Nanobody substitutions against a Eubacterium nuclease-domain protein

The target is a Phage-Barnase-EndoU-ColicinE5/D-RelE like nuclease 3 domain-containing protein from Eubacterium.

Target sequence, possibly one domain of the protein: MVVLGYISEEIINTLRLDLSPGAPIYIGESNIRHMKKSHPEDYKRYRHLLKEILNDPDYVGINPSDQSIEFVKEIQMEDEFIKVAVRVSRNGKHYARTLYKLNTRRTLNFIRDGKLLKIDRKH

Starting nanobody, numbered sequentially along the chain: DVQLVESGGGVVQPGGSLRLSCVASGYTSIILLLGWYRQAPGKEREKVAHILYPGIISYADSAKGRFTISRDESKNTVYLQMNSLRPEDTAAYYCRAWTSTNDPAYWGQGTLVTVSS

Predicted structure:
């Protein structure tokens, strides 16, 4: 079990989460197996971005169906948006559960509709 | 179909400025993304700046602090003001749009920017 990143104060404030800043985000072997099984080509292509997406997302949101925290990063070359979904487990720890490329048009519509919120960089 | 027409490219010396324009027409749905991309010889096309509806602006790291994107809603025109130009900014600059109902994205024909002494 490895720490990939942390839920920043910016993300907590943007999404109005009931969490202390700096809550760690873990990944375990079962999470990796799930990512490989669910979206094998996306895992292969984007797994090296997991830490970047979690620590420096461009957009964040809450999936109302399962309350997962969605971290989304825009890849500059082709308007690709890559999502990592994070969920709390029974032990109270946050785990990265899914990694895949989003449909660009649907993502742009979600941004328009306020379902994905832009993260502003602090200075 | 959406049409994108770029203008404003040219040859400038290092440190100079240029203003690119892109006029969008023919769209029947909301333009979700309108922006500028560039491709230098031998390199992959890259984002420079874009505006996402309803007004979220994003810049590539290479453009921050030197380039400014803006949109004139009344003319359906997006601009790229490029200041402090460097030889590395030499590229073909393309306008790009995504609409809410069309897939794939639309591209303009491109306008050439050359920065050389």
């Amino acid at each position: 079990m490895v720490v990939l990143g942390y839920i920043s104060e910016e993300i907590i404030n943007t999404l109005r989460l009931d969490l202390s800043p700096g809550a760690p985000i873990y990944i375990g072997e079962s999470n990796i197996r799930h990512m490989k099984k669910s979206h094998p080509e996306d895992y292969k292509r984007y797994r090296h971005l997991l830490k970047e997406i979690l620590n420096d997302p461009d957009y964040v949101g809450i999936n109302p169906s399962d309350q997962s925290i969605e971290f989304v990063k825009e890849i500059q070359m082709e308007d690709e948006f890559i999502k990592v979904a994070v969920r709390v487990s029974r032990n109270g720890k946050h785990y990265a559960r899914t990694l895949y490329k989003l449909n660009t048009r649907r993502t742009l519509n979600f941004i328009r509709d306020g379902k994905l919120l832009k993260i502003d960089r602090k200075h | 179909d959406v049409q994108l027409v770029e203008s404003g490219g040219g040859v400038v010396q290092p440190g100079g400025s240029l203003r690119l324009s892109c006029v969008a027409s023919g769209y029947t749905s909301i333009i979700l993304l309108l922006g500028w991309y560039r491709q230098a010889p031998g390199k992959e096309r890259e984002k420079v700046a874009h505006i996402l509806y309803p007004g979220i602006i994003s810049y590539a790291d290479s453009a921050k602090g030197r380039f400014t994107i803006s949109r004139d809603e009344s003319k359906n025109t997006v601009y790229l003001q490029m200041n402090s130009l460097r030889p590395e900014d030499t590229a073909a600059y393309y306008c790009r749009a995504w609409t809410s109902t069309n897939d794939p994205a639309y591209w303009g024909q491109g306008t050439l920017v050359t920065v050389s002494s």

Every structure here is computed, and every statement about binding rests on a prediction rather than a measurement.

1. W98M, in the binder's CDR3, is predicted to be neutral. The tryptophan hydrogen-bonds to target D79 and lies against T104, R105 and L108 of a target helix. Methionine keeps the packing but gives up the hydrogen bond, while binder D103 gains a backbone hydrogen bond with target R105, which may offset the loss. The starting design remains the template, the best design so far, on which the next is built.

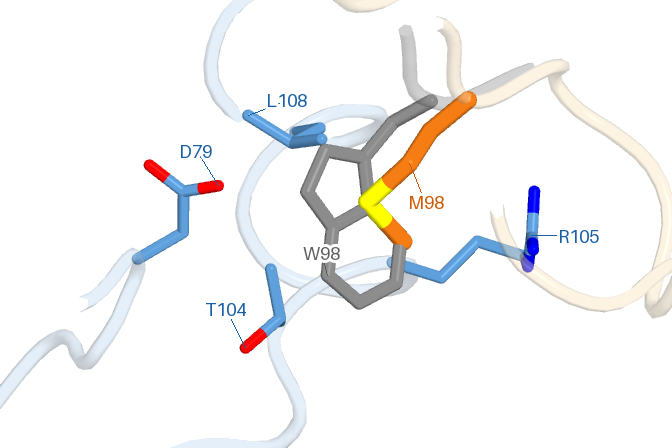
W98M beside target D79, T104, R105 and L108, with the old side chain in gray, the new one in orange and target residues in blue. Here and below, any dashes link polar atoms that lie close in one sampled model; the text follows the consensus of the predictions, so the two can differ.

2. N102S, also in CDR3, leaves predicted affinity about where it was. Asparagine only grazes target R105, whereas with serine the position makes a backbone hydrogen bond to it. That bond brings no clear gain on its own, and the substitution is not kept.

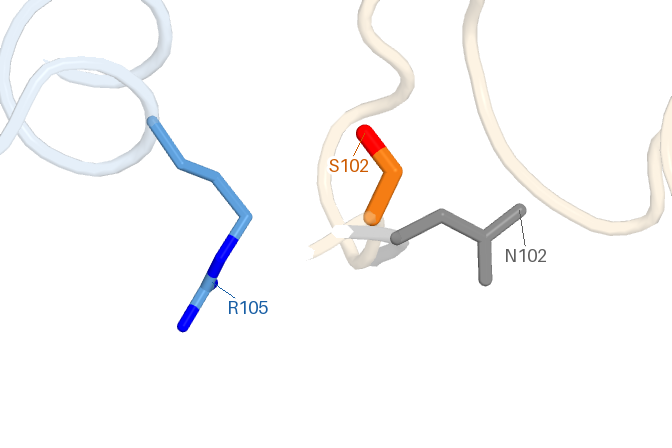
N102S beside target R105.

3. L33I, in CDR1, is predicted to weaken binding greatly. The leucine rests against target L108, and with isoleucine the binder finds no reliable placement on the target. The two side chains match in size and hydrophobicity, so shape is the likely issue: isoleucine branches closer to the backbone and may not fit the same space. The template stays.

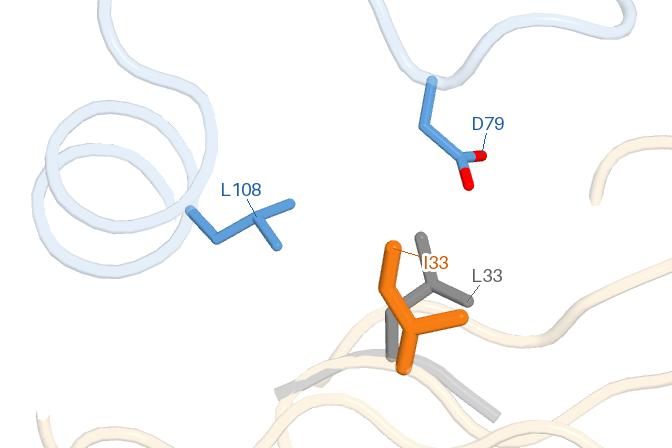
L33I with target D79 and L108.

4. With L33W+Y53M, predicted affinity falls sharply. The design replaces the leucine on target L108 with a much larger ring, and the CDR2 tyrosine on target R112 with a flexible, nonaromatic chain. No dependable complex emerges, and neither substitution is kept. Their effects cannot be separated, though design 3 suggests that disturbing position 33 could be enough.

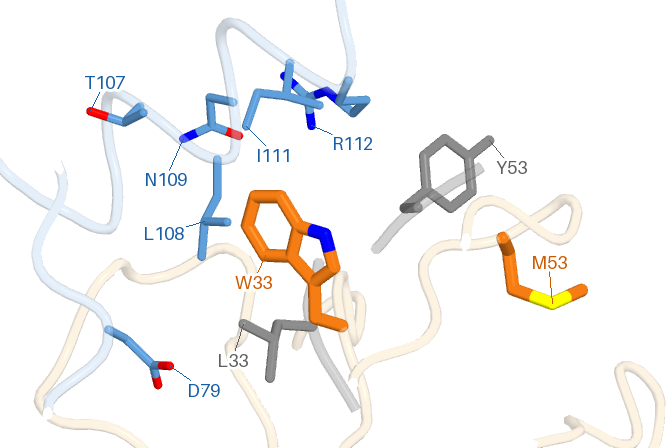
L33W+Y53M laid onto the template's pose, near target residues including D79, L108, I111 and R112.

5. L32Q+R96S is predicted to be strongly deleterious. In the template, L32 of CDR1 packs against target L108, N109 and R112, and R96 of CDR3 forms a salt bridge with target D79. Glutamine makes the first site polar, and serine removes the charge and reach of the second. The variant has no credible binding mode, which either change might explain, and it is dropped.

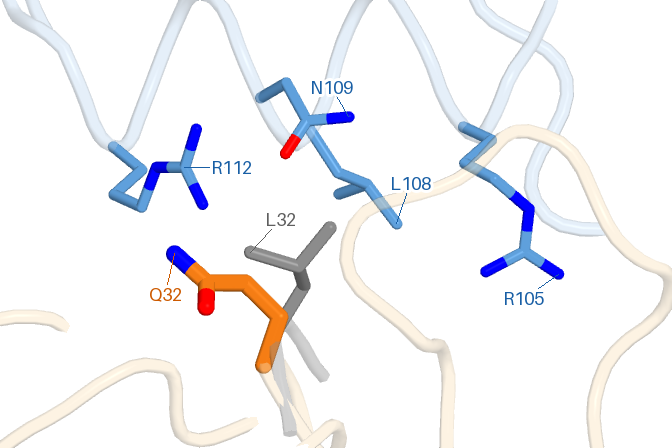
L32Q laid onto the template's pose, with target R105, L108, N109 and R112.

6. S100T+T101I, in CDR3, is predicted to weaken binding severely. Binder S100 only brushes target R105, N109 and R112, and T101 only brushes R105, yet enlarging both leaves the complex without a well-defined arrangement. Such light contacts do not explain so large a loss; the loop may need these residues for its own shape. The template is unchanged.

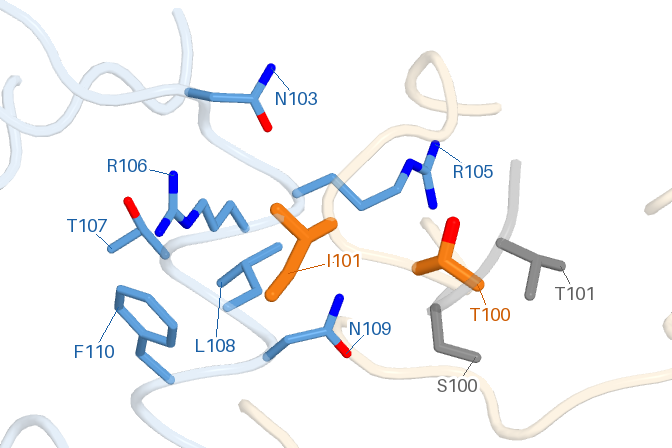
S100T+T101I laid onto the template's pose, beside target residues including R105, L108 and N109.

7. Predicted affinity also falls steeply with S100R, which is discarded. The serine sits at the margin of target R105, N109 and R112, and the arginine variant cannot be placed with confidence. Bringing a positive charge near target arginines is plausibly unfavorable. Since design 6 enlarged this position without adding charge, limited room is another possible reason.

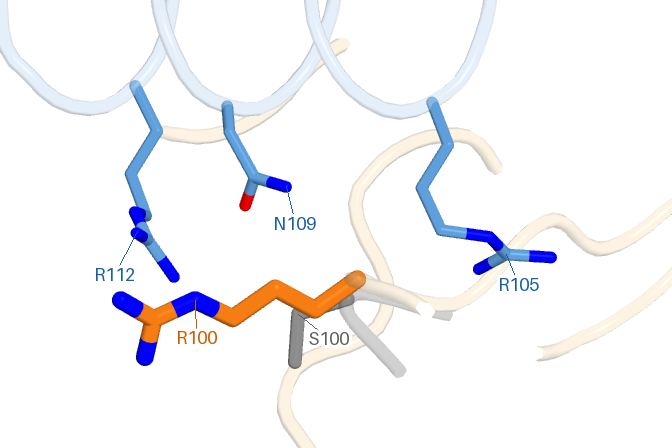
S100R laid onto the template's pose, with target R105, N109 and R112.

8. P54T+N102S is predicted to strengthen binding. In CDR2, P54 has no consistent contact with the target, while threonine packs against target R112. S102 again makes its backbone hydrogen bond to target R105. In the binder's framework, Y37 stops packing against target D79, and K64 no longer sits near the like charge of target R121. Because N102S alone was neutral, the gain probably comes from P54T or from the two acting together. This design becomes the template.

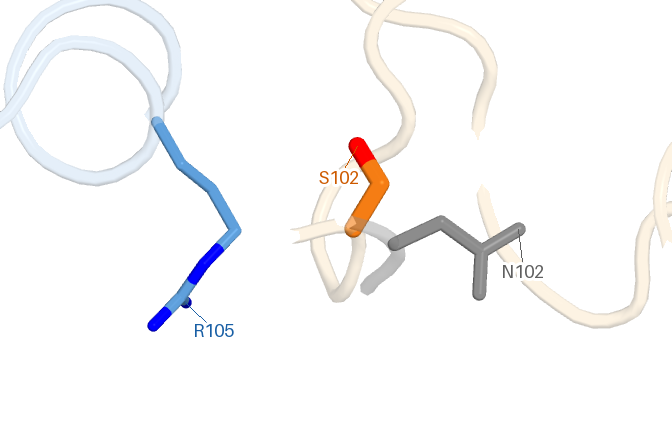
The N102S substitution of this design, beside target R105.

9. W98M, now on the template carrying T54 and S102, is predicted to be highly deleterious. The tryptophan still hydrogen-bonds to target D79 and covers target T104, R105 and L108, but this time the methionine variant yields no trustworthy complex. The contacts do not explain the difference from design 1, so tolerance seen in one background should not be assumed in another. W98 stays.

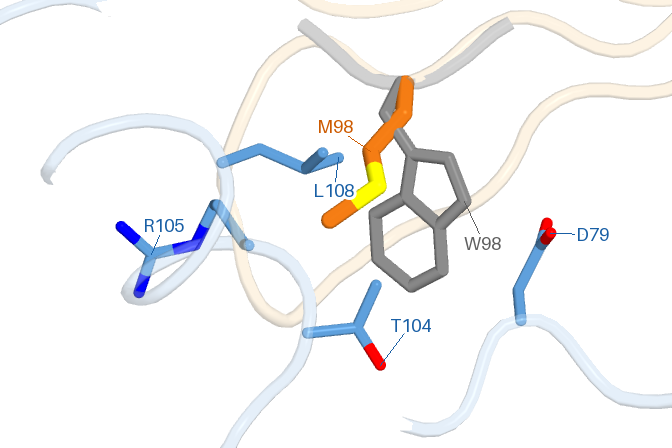
W98M laid onto the template's pose, with target D79, T104, R105 and L108.

10. T101V is predicted to weaken binding greatly. The CDR3 threonine makes only glancing contact with target R105, yet with valine the binder has no reliable position on the target. Valine has nearly the same shape but lacks the hydroxyl, as did the isoleucine of design 6. The hydroxyl may therefore support the loop or suit its polar surroundings, and T101 is retained.

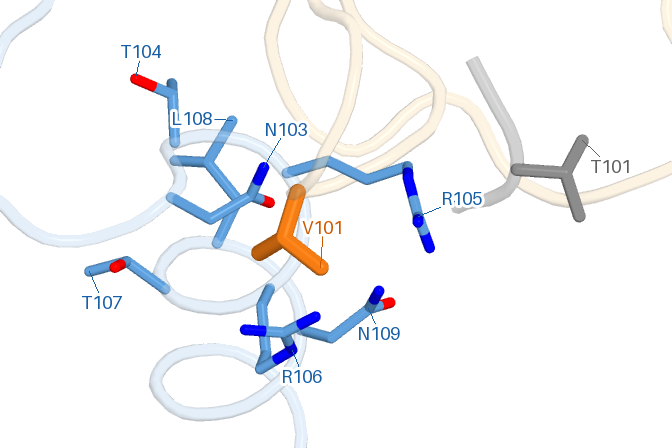
T101V laid onto the template's pose, near target residues including T104, R105 and R106.

11. Predicted affinity rises with P104E, in CDR3. Neither proline nor glutamate makes a lasting contact with the target, so the effect appears indirect. The neighboring binder D103 gains a salt bridge with target R105, an interaction also seen in the starting design. Removing proline may let the loop present D103 better, and added negative charge may suit the arginine-rich target helix. This design becomes the template.

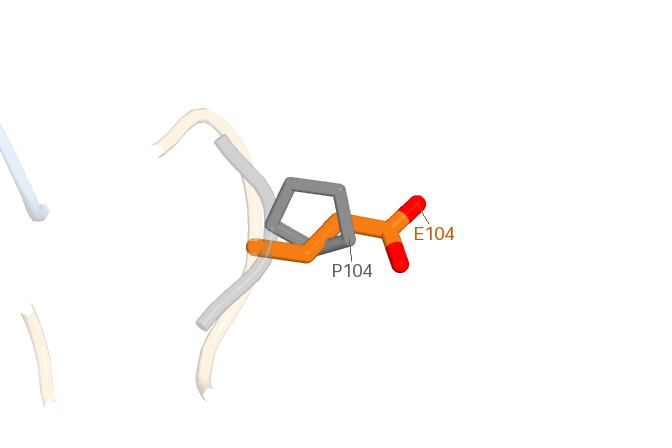
P104E, with no target residue close enough to be drawn.

12. Y53F+S102N is predicted to be deleterious. Phenylalanine packs against target R112 as the tyrosine did, but the return to asparagine at 102 trades the backbone hydrogen bond with target R105 for a faint contact. Binder T54 also loses its packing against target R112. The design thus gives up contacts that arrived in design 8, though the blame cannot be assigned to either substitution. The template stays.

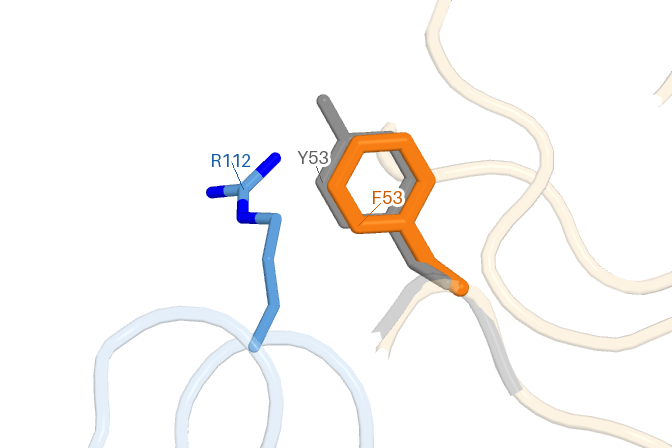
The Y53F substitution beside target R112.

13. L33D is predicted to weaken binding drastically. It puts a short, charged side chain where leucine meets target L108, and no convincing complex results. Burying a carboxylate there would be costly, but isoleucine also fared badly, as did the design containing tryptophan. The position seems to need leucine's shape as well as its hydrophobicity, and L33 is kept.

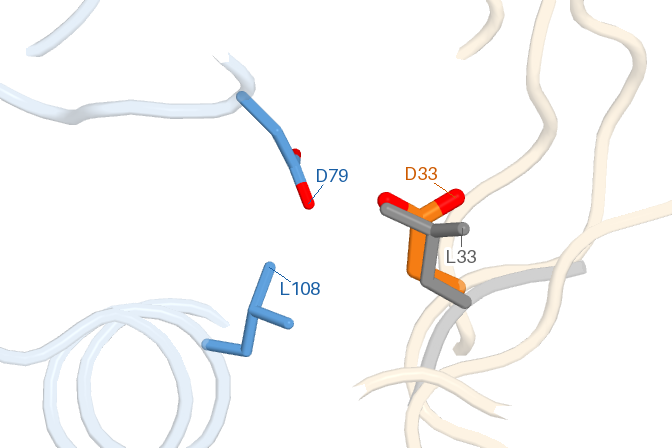
L33D with target D79 and L108.

14. With L32F+T54S, predicted affinity falls far below the template's. Phenylalanine adds bulk where L32 fits against target L108, N109 and R112, and serine removes a methyl group where T54 meets target R112. The variant has no dependable placement. Crowding, lost packing or both could be responsible, and neither substitution is carried forward.

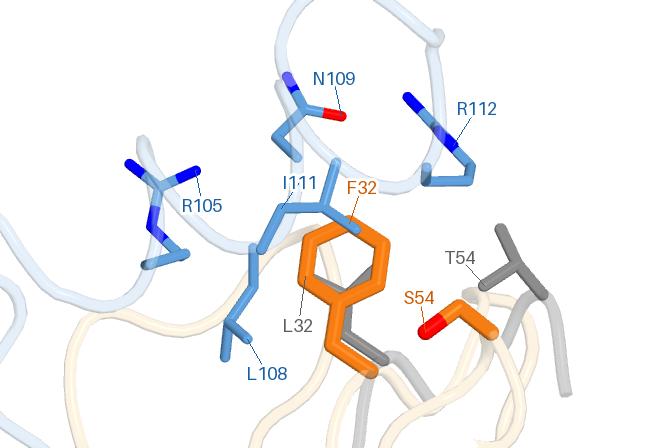
L32F+T54S with target R105, L108, N109, I111 and R112.

15. R96H+W98Y, both in CDR3, is predicted to be neutral. Histidine replaces the arginine's salt bridge and packing at target D79 with a hydrogen bond. Tyrosine packs against target D79, T104 and L108, but lacks the tryptophan's hydrogen bond to D79 and its contact with R105. Binder S102 also loses its backbone hydrogen bond to target R105. Meanwhile, binder Y37 gains packing on target D79 and a hydrogen bond to its backbone, and binder H50 gains a hydrogen bond to target E74. These gains appear to balance the losses, suggesting that D79 can be engaged in more than one way. The template is unchanged.

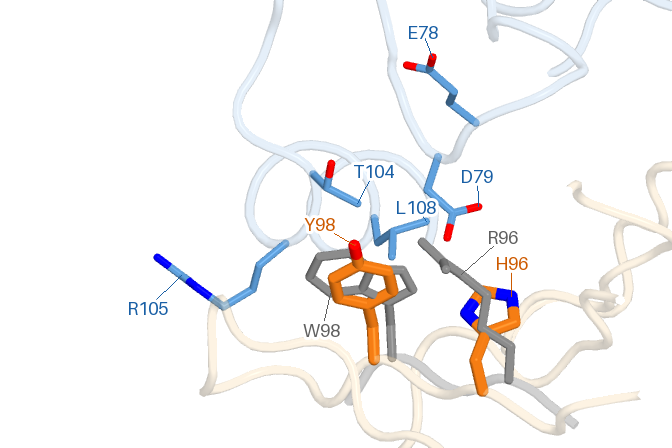
R96H+W98Y with target E78, D79, T104, R105 and L108.

16. L32D+H50L is predicted to be severely deleterious. Aspartate replaces the leucine that packs against target L108, N109 and R112, and leucine replaces a CDR2 histidine lying at the edge of target E74. The binder again has no credible placement, and the template stays. Each substitution plausibly mismatches its surroundings, putting charge near L108 and a nonpolar group near E74, but their contributions are not separated.

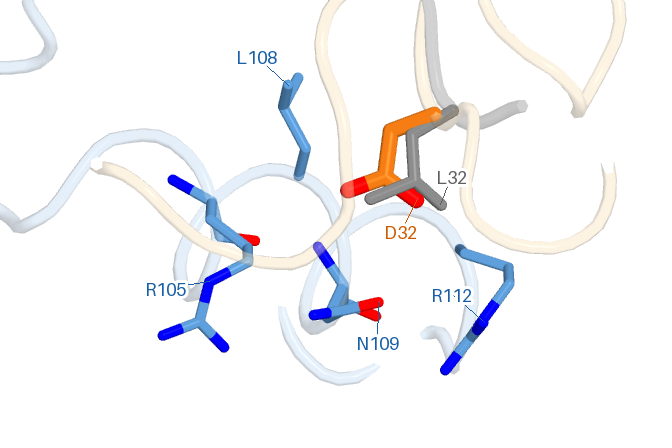
L32D laid onto the template's pose, with target R105, L108, N109 and R112.

The best design overall is design 11, which carries P54T+N102S+P104E. It is predicted to bind far more strongly than the starting nanobody, although confidence in its modelled interface is only moderate.

Final sequence: DVQLVESGGGVVQPGGSLRLSCVASGYTSIILLLGWYRQAPGKEREKVAHILYTGIISYADSAKGRFTISRDESKNTVYLQMNSLRPEDTAAYYCRAWTSTSDEAYWGQGTLVTVSS

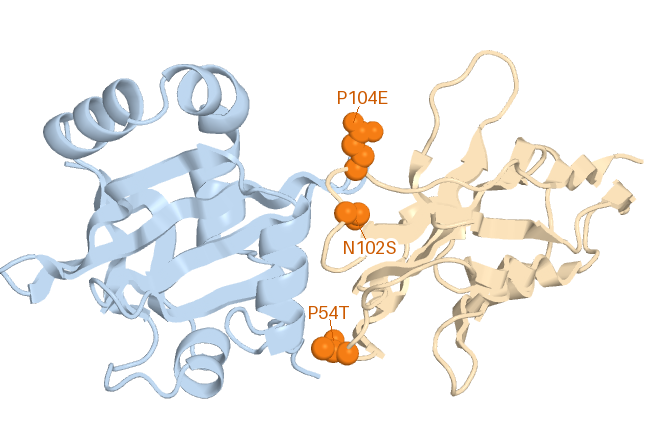
The whole final complex, with the target in pale blue, the binder in pale orange and the side chains that differ from the start as orange spheres.

The predictions favor a binder that fits closely against the target helix from T104 to R112 while engaging target D79. Binder L32, L33 and W98 cover target L108. Leucine is favored at 33, and probably at 32, though that position was only changed alongside others. Target D79 suits hydrogen-bond donors or a positive charge, supplied by binder Y37, W98 and R96; histidine at 96 with tyrosine at 98 is predicted to serve about as well. Binder K47 adds a salt bridge with target E74, but was never varied.

Around the target's arginines, the predictions favor packing by binder Y53 and T54 against R112, and small polar residues at binder positions 100 to 102, with backbone hydrogen bonds from S100 to target N109 and from S102 to target R105. Binder D103 pairs with target R105, and glutamate is preferred to proline next to it at 104. The predictions argue against reshaping or charging the leucines on target L108, adding bulk or positive charge at binder position 100, removing the hydroxyl at 101, and using methionine at 98 once T54 and S102 are in place.